The binder covers a largely helical patch of the bacterial hydrogenase maturation factor HypA, where aromatic and aliphatic side chains lie among glutamates and lysines. The binder itself is a nanobody of 113 residues. Every structure and binding effect described here is a computed prediction, and nothing has been measured.

Target sequence: MAHEMSVAEAIAVTVLKSARGERAQKVETISLEIGELTFLNPEQVTFWLRELFKNSEASDAEISCKTVPAKVRCKVCDYEGPLEVKDDPLLHTTLPVFACPRCGRGGLEIVEGKDYVIRSIEILKDS

Starting nanobody: DVQLVESGGGLVQPGGSLRLSCAASESTLSKYAMAWYRQGPGEQRELVAVISTDGRTGYADSVKGRFTISRDNAKNMVYLLMSNLRPEDTAVYYCNRYSLDPWGQGTQVTVSS

Predicted structure:
Amino acid sequence: MAHEMSVAEAIAVTVLKSARGERAQKVETISLEIGELTFLNPEQVTFWLRELFKNSEASDAEISCKTVPAKVRCKVCDYEGPLEVKDDPLLHTTLPVFACPRCGRGGLEIVEGKDYVIRSIEILKDS
Amino acid sequence: DVQLVESGGGLVQPGGSLRLSCAASESTLSKYAMAWYRQGPGEQRELVAVISTDGRTGYADSVKGRFTISRDNAKNMVYLLMSNLRPEDTAVYYCNRYSLDPWGQGTQVTVSS
Repeated sequence: MAHEMSVAEAIAVTVLKSARGERAQKVETISLEIGELTFLNPEQVTFWLRELFKNSEASDAEISCKTVPAKVRCKVCDYEGPLEVKDDPLLHTTLPVFACPRCGRGGLEIVEGKDYVIRSIEILKDS
Repeated sequence: DVQLVESGGGLVQPGGSLRLSCAASESTLSKYAMAWYRQGPGEQRELVAVISTDGRTGYADSVKGRFTISRDNAKNMVYLLMSNLRPEDTAVYYCNRYSLDPWGQGTQVTVSS
């Protein structure tokens, strides 16, 4: 899927440019957070990352990937909590439910789980 | 630095086929995942196809089923076979190690009646 491949590309470029800017000998660990509402497959992202890192400073990096659940806030009743999602068999996809689970009204604001984030990059430098 | 040279573009009618080639002068391409990108007029460059070091492939949804990325490690070449071409495939096509190398000149593909 092109979405995971493009995300892996963006992450790999960031990691390698950062490591090279620091003159790192190796990238030791890479910690990622993937929001639930990105609908990325973390296994696919990780596969393409490892491919991109071959024969680079990050070729042996430990990649950890944590899924961040969707979190919403209702502007009407101040509910704050999970976003309900449902499969849509007609579209073969998962759709968020935009009605507030407490008051039943719309107006949900997404506060977590919309993006992916590189949380940290740990490197080994030569003295 | 790796220098990548794209070739094989041209003018083709809708429904036609072209094979693009990617060569490197200073690097062994077989050690890396490789990708094809394209950039249409006034557009940002977009990822089209990828191939892993062991031959696993991935495609943008807009080209899946019509384009085939391949590699010939003995010749140090990467290819993009484009079939059933459409006017929206008109673009300059580039190969790269996932944007890690300087971009080459690319090769123009124009799909027009």

Numbering runs sequentially along each chain and follows no antibody scheme. Each round makes one or more swaps in the current lead, the best nanobody so far, and is judged against it.

Round 1 swaps A to N at position 33, in CDR1, and the predicted effect is strongly negative. The alanine rests against target E51, whereas the variant has no reliable pose. A larger, polar side chain may not fit there.

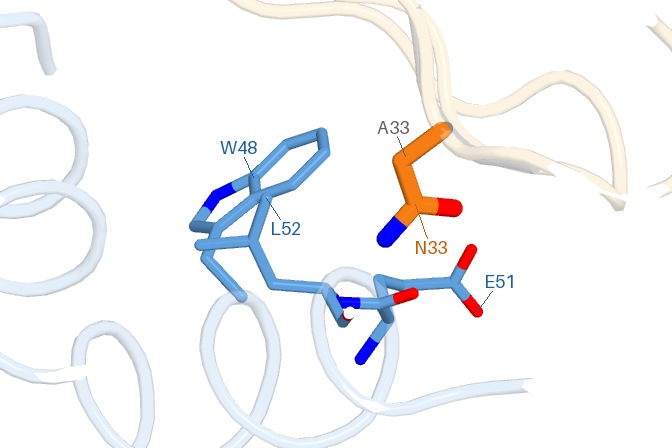
A to N at position 33, overlaid on the earlier pose, with the old side chain gray, the new one orange and target W48, E51 and L52 blue. Throughout, dashed lines are the polar contacts of just the one model drawn; a bond that most other predictions lack is treated as absent in the text.

Round 2 tries T to P at position 53, in CDR2, with a strongly negative predicted effect. The threonine hydrogen-bonds to target E51 and K54, and its backbone also bonds to E51. The variant cannot be placed with confidence, plausibly because proline has neither a hydroxyl nor a backbone NH.

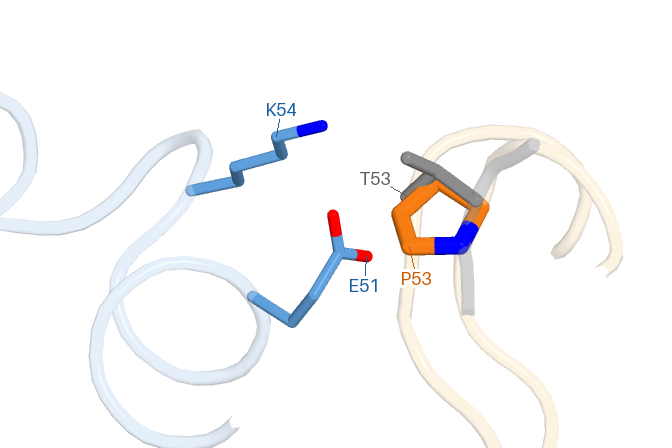
T to P at position 53, overlaid on the earlier pose beside target E51 and K54.

Round 3 swaps Y to L at position 98, in CDR3, and the predicted effect is positive. Tyrosine lies against target E9, W48 and L52. Leucine keeps only L52, while binder L100 gains contact with target K17. A smaller hydrophobic residue may let the loop settle better, and this variant becomes the current lead.

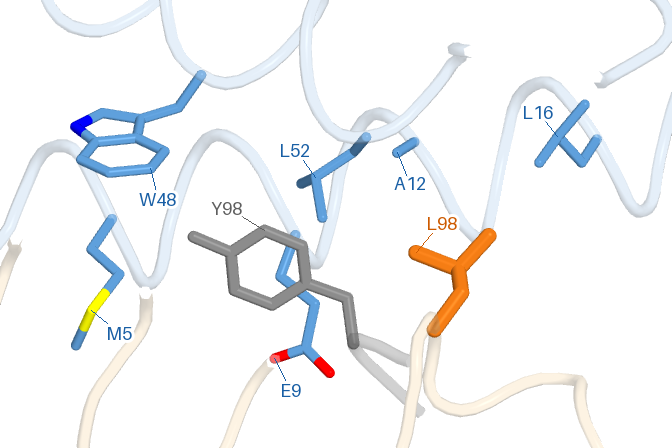
Y to L at position 98, with target E9, W48 and L52 among its neighbours.

In round 4, S to L at position 99, in CDR3, has a negative predicted effect. In the current lead, the serine only grazes target E9 and V13. Leucine packs against V13, but binder L100 loses target K17, suggesting that the extra bulk shifts its neighbour. Serine stays.

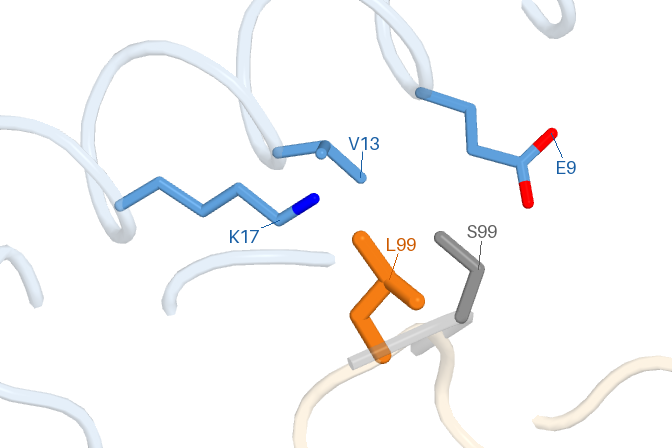
S to L at position 99, near target E9, V13 and K17.

Round 5 pairs T to Y at position 53 with R to F at position 56, both in CDR2. The predicted effect is positive. Tyrosine gives up the threonine's hydrogen bonds but still leans on target K54. Phenylalanine keeps the arginine's contact with target F47, a natural partner for an aromatic ring, and adds E51.

Nearby, binder S52 trades contact with target W48 for a hydrogen bond to E51, binder D54 meets target E51 and K54, and binder A33 leaves E51. Neither swap can take the credit alone, and both enter the current lead.

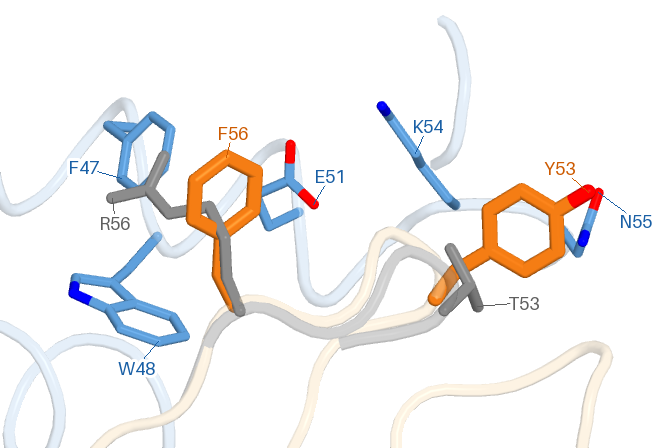
T to Y at position 53 and R to F at position 56, near target F47, E51 and K54, with the old binder overlaid on the new pose.

Round 6 combines S to D at position 52 with S to E at position 99, and the predicted effect is strongly negative. Binder S52 hydrogen-bonds to target E51, and binder S99 touches target V13. No dependable pose emerges. Repulsion from target E51 and E9 is a reasonable guess, though the swaps cannot be separated.

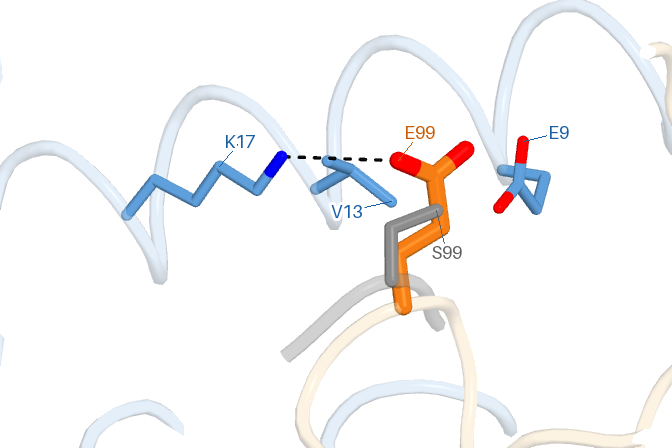
S to E at position 99, with target E9, V13 and K17.

For round 7, G to E at position 58, in CDR2, the predicted effect is strongly negative. Glycine scarcely reaches target M5 and W48, and the variant's pose is too uncertain for contacts to explain the result.

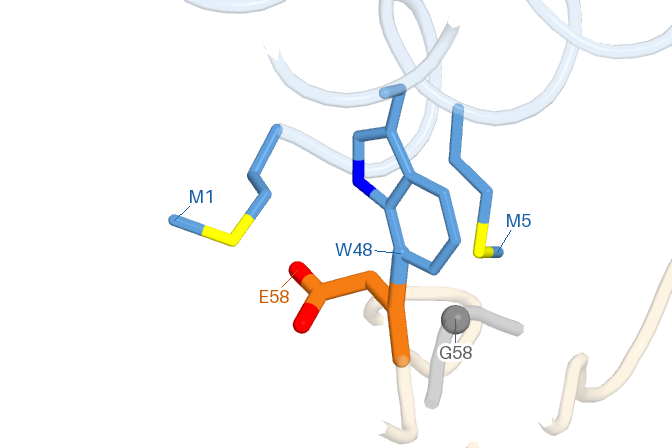
G to E at position 58, near target M1, M5 and W48.

Round 8 swaps Y to T at position 53, G to E at position 58 and L to S at position 100. Together they have a strongly negative predicted effect. Threonine recovers its hydrogen bonds, and glutamate lies against target M1, M5 and W48. In CDR3, however, leucine covers target L16, K17 and R20, while serine holds no lasting contact. Losing that packing may outweigh the gains.

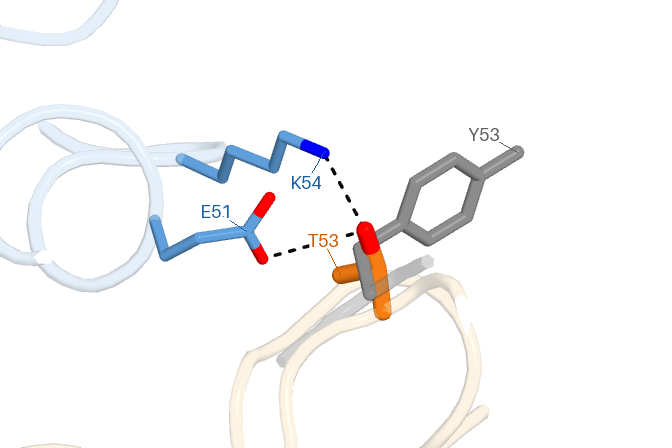
Y to T at position 53 beside target E51 and K54, with the old binder overlaid on the new pose.

Round 9 tries Y to K at position 53 with S to L at position 99, for a strongly negative predicted effect. Lysine keeps contact with target K54 and adds N55, leucine touches target V13 as serine does, and binder D54 loses target E51. Facing one lysine with another may be costly, and this leucine is already unfavorable in round 4.

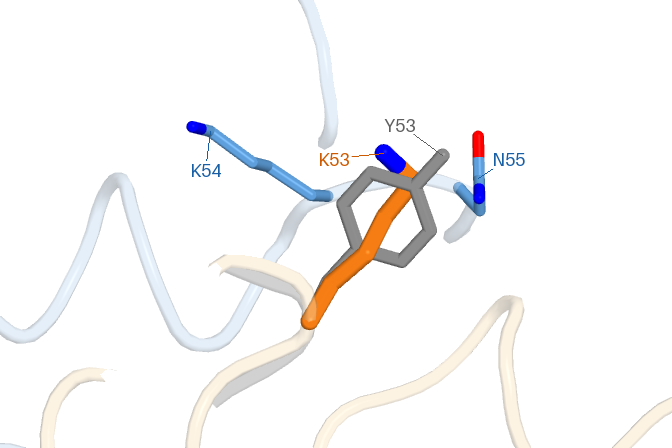
Y to K at position 53, with target K54 and N55.

Round 10 changes CDR2 by S to A at position 52, G to M at position 58 and Y to H at position 59. The predicted effect is strongly negative, and no trustworthy pose results. Binder G58 and Y59 only brush the target, whereas binder S52 hydrogen-bonds to target E51. Removing that hydroxyl may contribute, but the cause is unresolved.

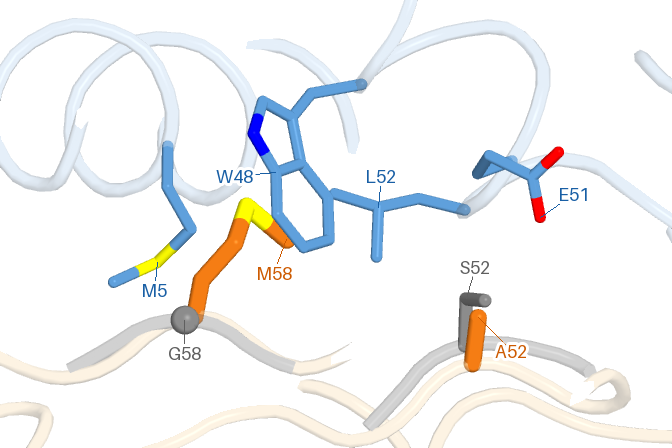
G to M at position 58 and S to A at position 52, overlaid on the earlier pose near target M5, W48 and E51.

In round 11, K to R at position 31, Y to K at position 53 and F to K at position 56 give a strongly negative predicted effect. Position 31, in CDR1, keeps its backbone hydrogen bond to target N55. Binder K53 meets target K54 and N55, binder K56 retains target F47 and E51, and binder D54 loses E51. With contacts so similar, chemistry may be the cause, since lysines now face a like charge and an aromatic ring.

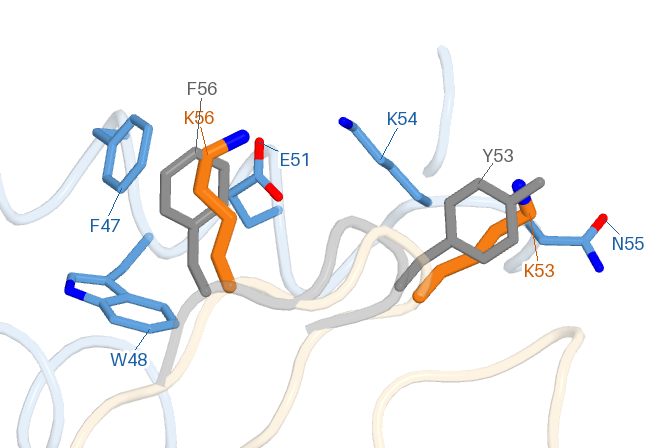
F to K at position 56 and Y to K at position 53, near target F47, E51, K54 and N55.

Round 12 brings V to M at position 50, Y to T at position 53 and G to E at position 58, all in CDR2. The predicted effect is positive. Methionine keeps the valine's contacts with target M5 and W48 and extends to E9 and L52. Threonine again bonds to target E51 and K54, although binder S52 loses its bond to E51. Glutamate hydrogen-bonds to target Q44 and W48 and to the backbone of E4 and M5, despite the like charge of E4.

All three swaps join the current lead. The same glutamate appears in rounds 7 and 8, so its value seems to depend on its surroundings. This design differs from the round 8 variant only in having M50 and L100.

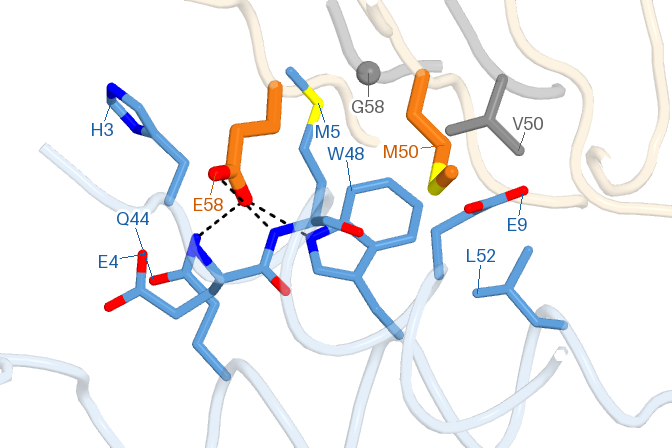
G to E at position 58 and V to M at position 50, with target E4, M5, E9, Q44, W48 and L52.

Round 13 swaps Y to D at position 59, and the predicted effect is about neutral. Either residue merely skims target H3 and M5. Binder E58 gains a hydrogen bond to H3 without evident benefit, and tyrosine stays.

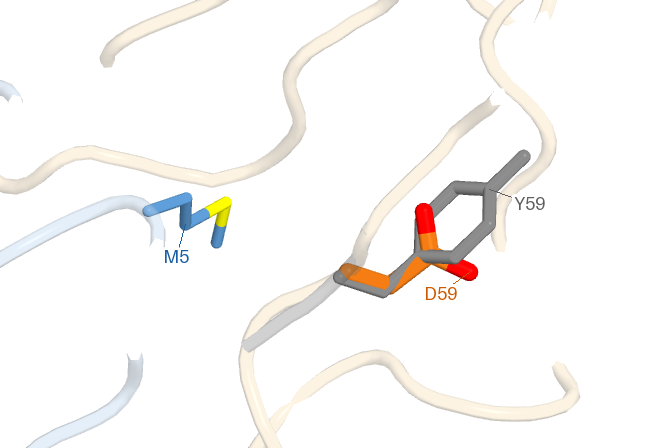
Y to D at position 59, beside target M5.

With L to D at position 98, round 14 has a strongly negative predicted effect. Leucine packs against target E9, V13 and L52, while aspartate makes only glancing contact. Binder Y37 and M50 also lose their packing against E9. A short acid probably suits neither the hydrophobic surface nor the neighbouring glutamate.

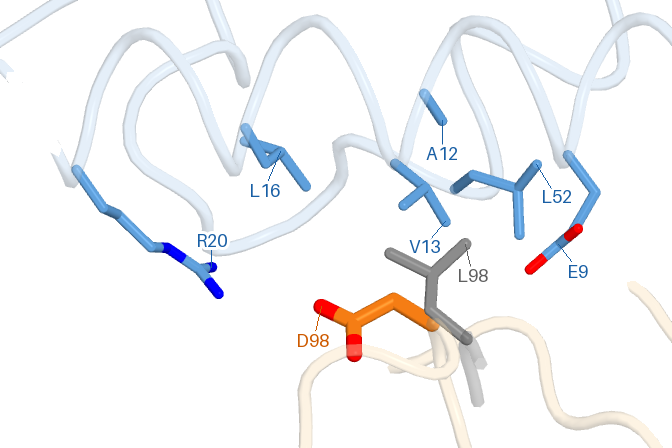
L to D at position 98, among target E9, V13, L16 and L52.

Round 15 couples E to M at position 58 with R to V at position 97, in CDR3, and the predicted effect is negative. Methionine preserves packing against target M5 and W48 but loses the glutamate's hydrogen bonds. Position 97 hardly reaches target L52 either way, which makes those lost bonds the likelier cause without isolating it.

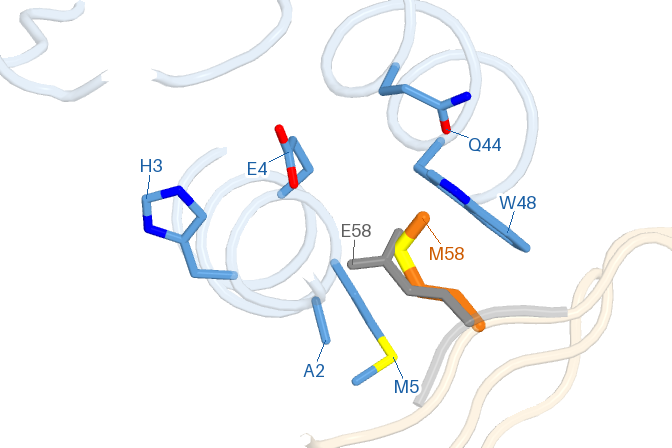
E to M at position 58, near target E4, M5, Q44 and W48.

Round 16 tries M to W at position 50, with a strongly negative predicted effect. Tryptophan keeps target M5, W48 and L52 and exchanges E9 for E51. Binder L47 and S52 lose contact with target S6 and F47, respectively, and binder D54 sits close to the like charge of target E51. The rigid ring may be too bulky here.

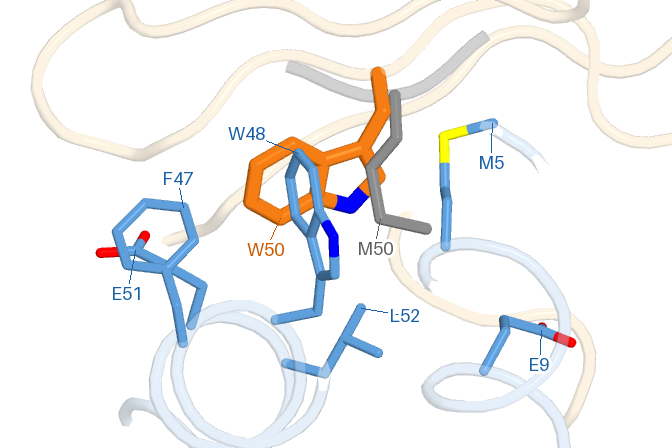
M to W at position 50, with target M5, E9, W48, E51 and L52.

In round 17, F to V at position 56 has a roughly neutral predicted effect. Both residues rest on target F47, suggesting that a smaller hydrophobic group suffices. The current lead keeps phenylalanine.

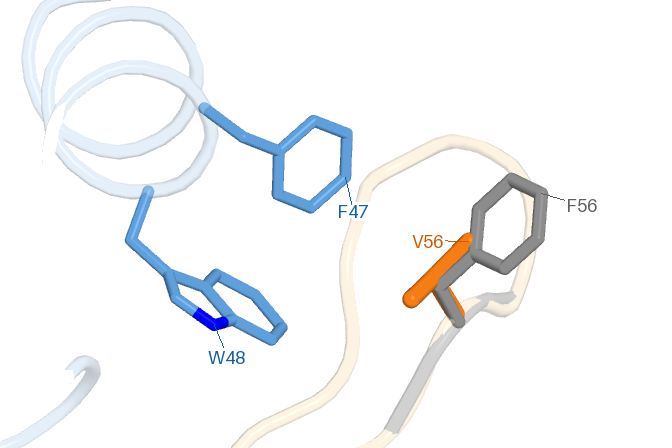
F to V at position 56, beside target F47 and W48.

The best design overall comes from round 12 and is predicted to be far better than the start. It carries V to M at position 50, R to F at position 56, G to E at position 58 and Y to L at position 98.

Final nanobody: DVQLVESGGGLVQPGGSLRLSCAASESTLSKYAMAWYRQGPGEQRELVAMISTDGFTEYADSVKGRFTISRDNAKNMVYLLMSNLRPEDTAVYYCNRLSLDPWGQGTQVTVSS

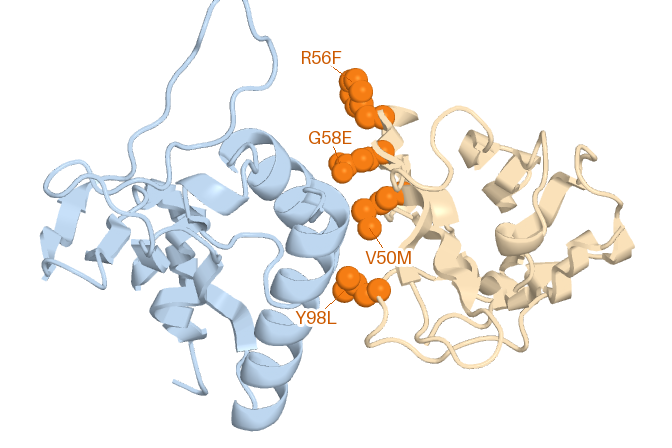
The whole final complex, with the target pale blue, the binder pale orange and side chains that differ from the start as orange spheres.

The predictions favor a binder that covers HypA's hydrophobic residues with moderately sized side chains. That means methionine at position 50 over target M5, W48 and L52, phenylalanine or valine at 56 against target F47, and leucines at 98 and 100 along target L52, V13 and L16. Around these, they favor small residues at 33, 52 and 99, along with hydrogen bonds from framework Y37 and CDR3 S99 to target E9, and from binder T53 to target E51 and K54. Glutamate at 58 is favored in the company of binder M50, T53 and L100, while position 59 tolerates aspartate as well as tyrosine.

They argue against asparagine at 33, proline at 53, tryptophan at 50, aspartate at 98 and leucine at 99. With less certainty, because these come only in combined swaps, they also discourage lysine at 53 or 56, acids at 52 or 99, and serine at 100.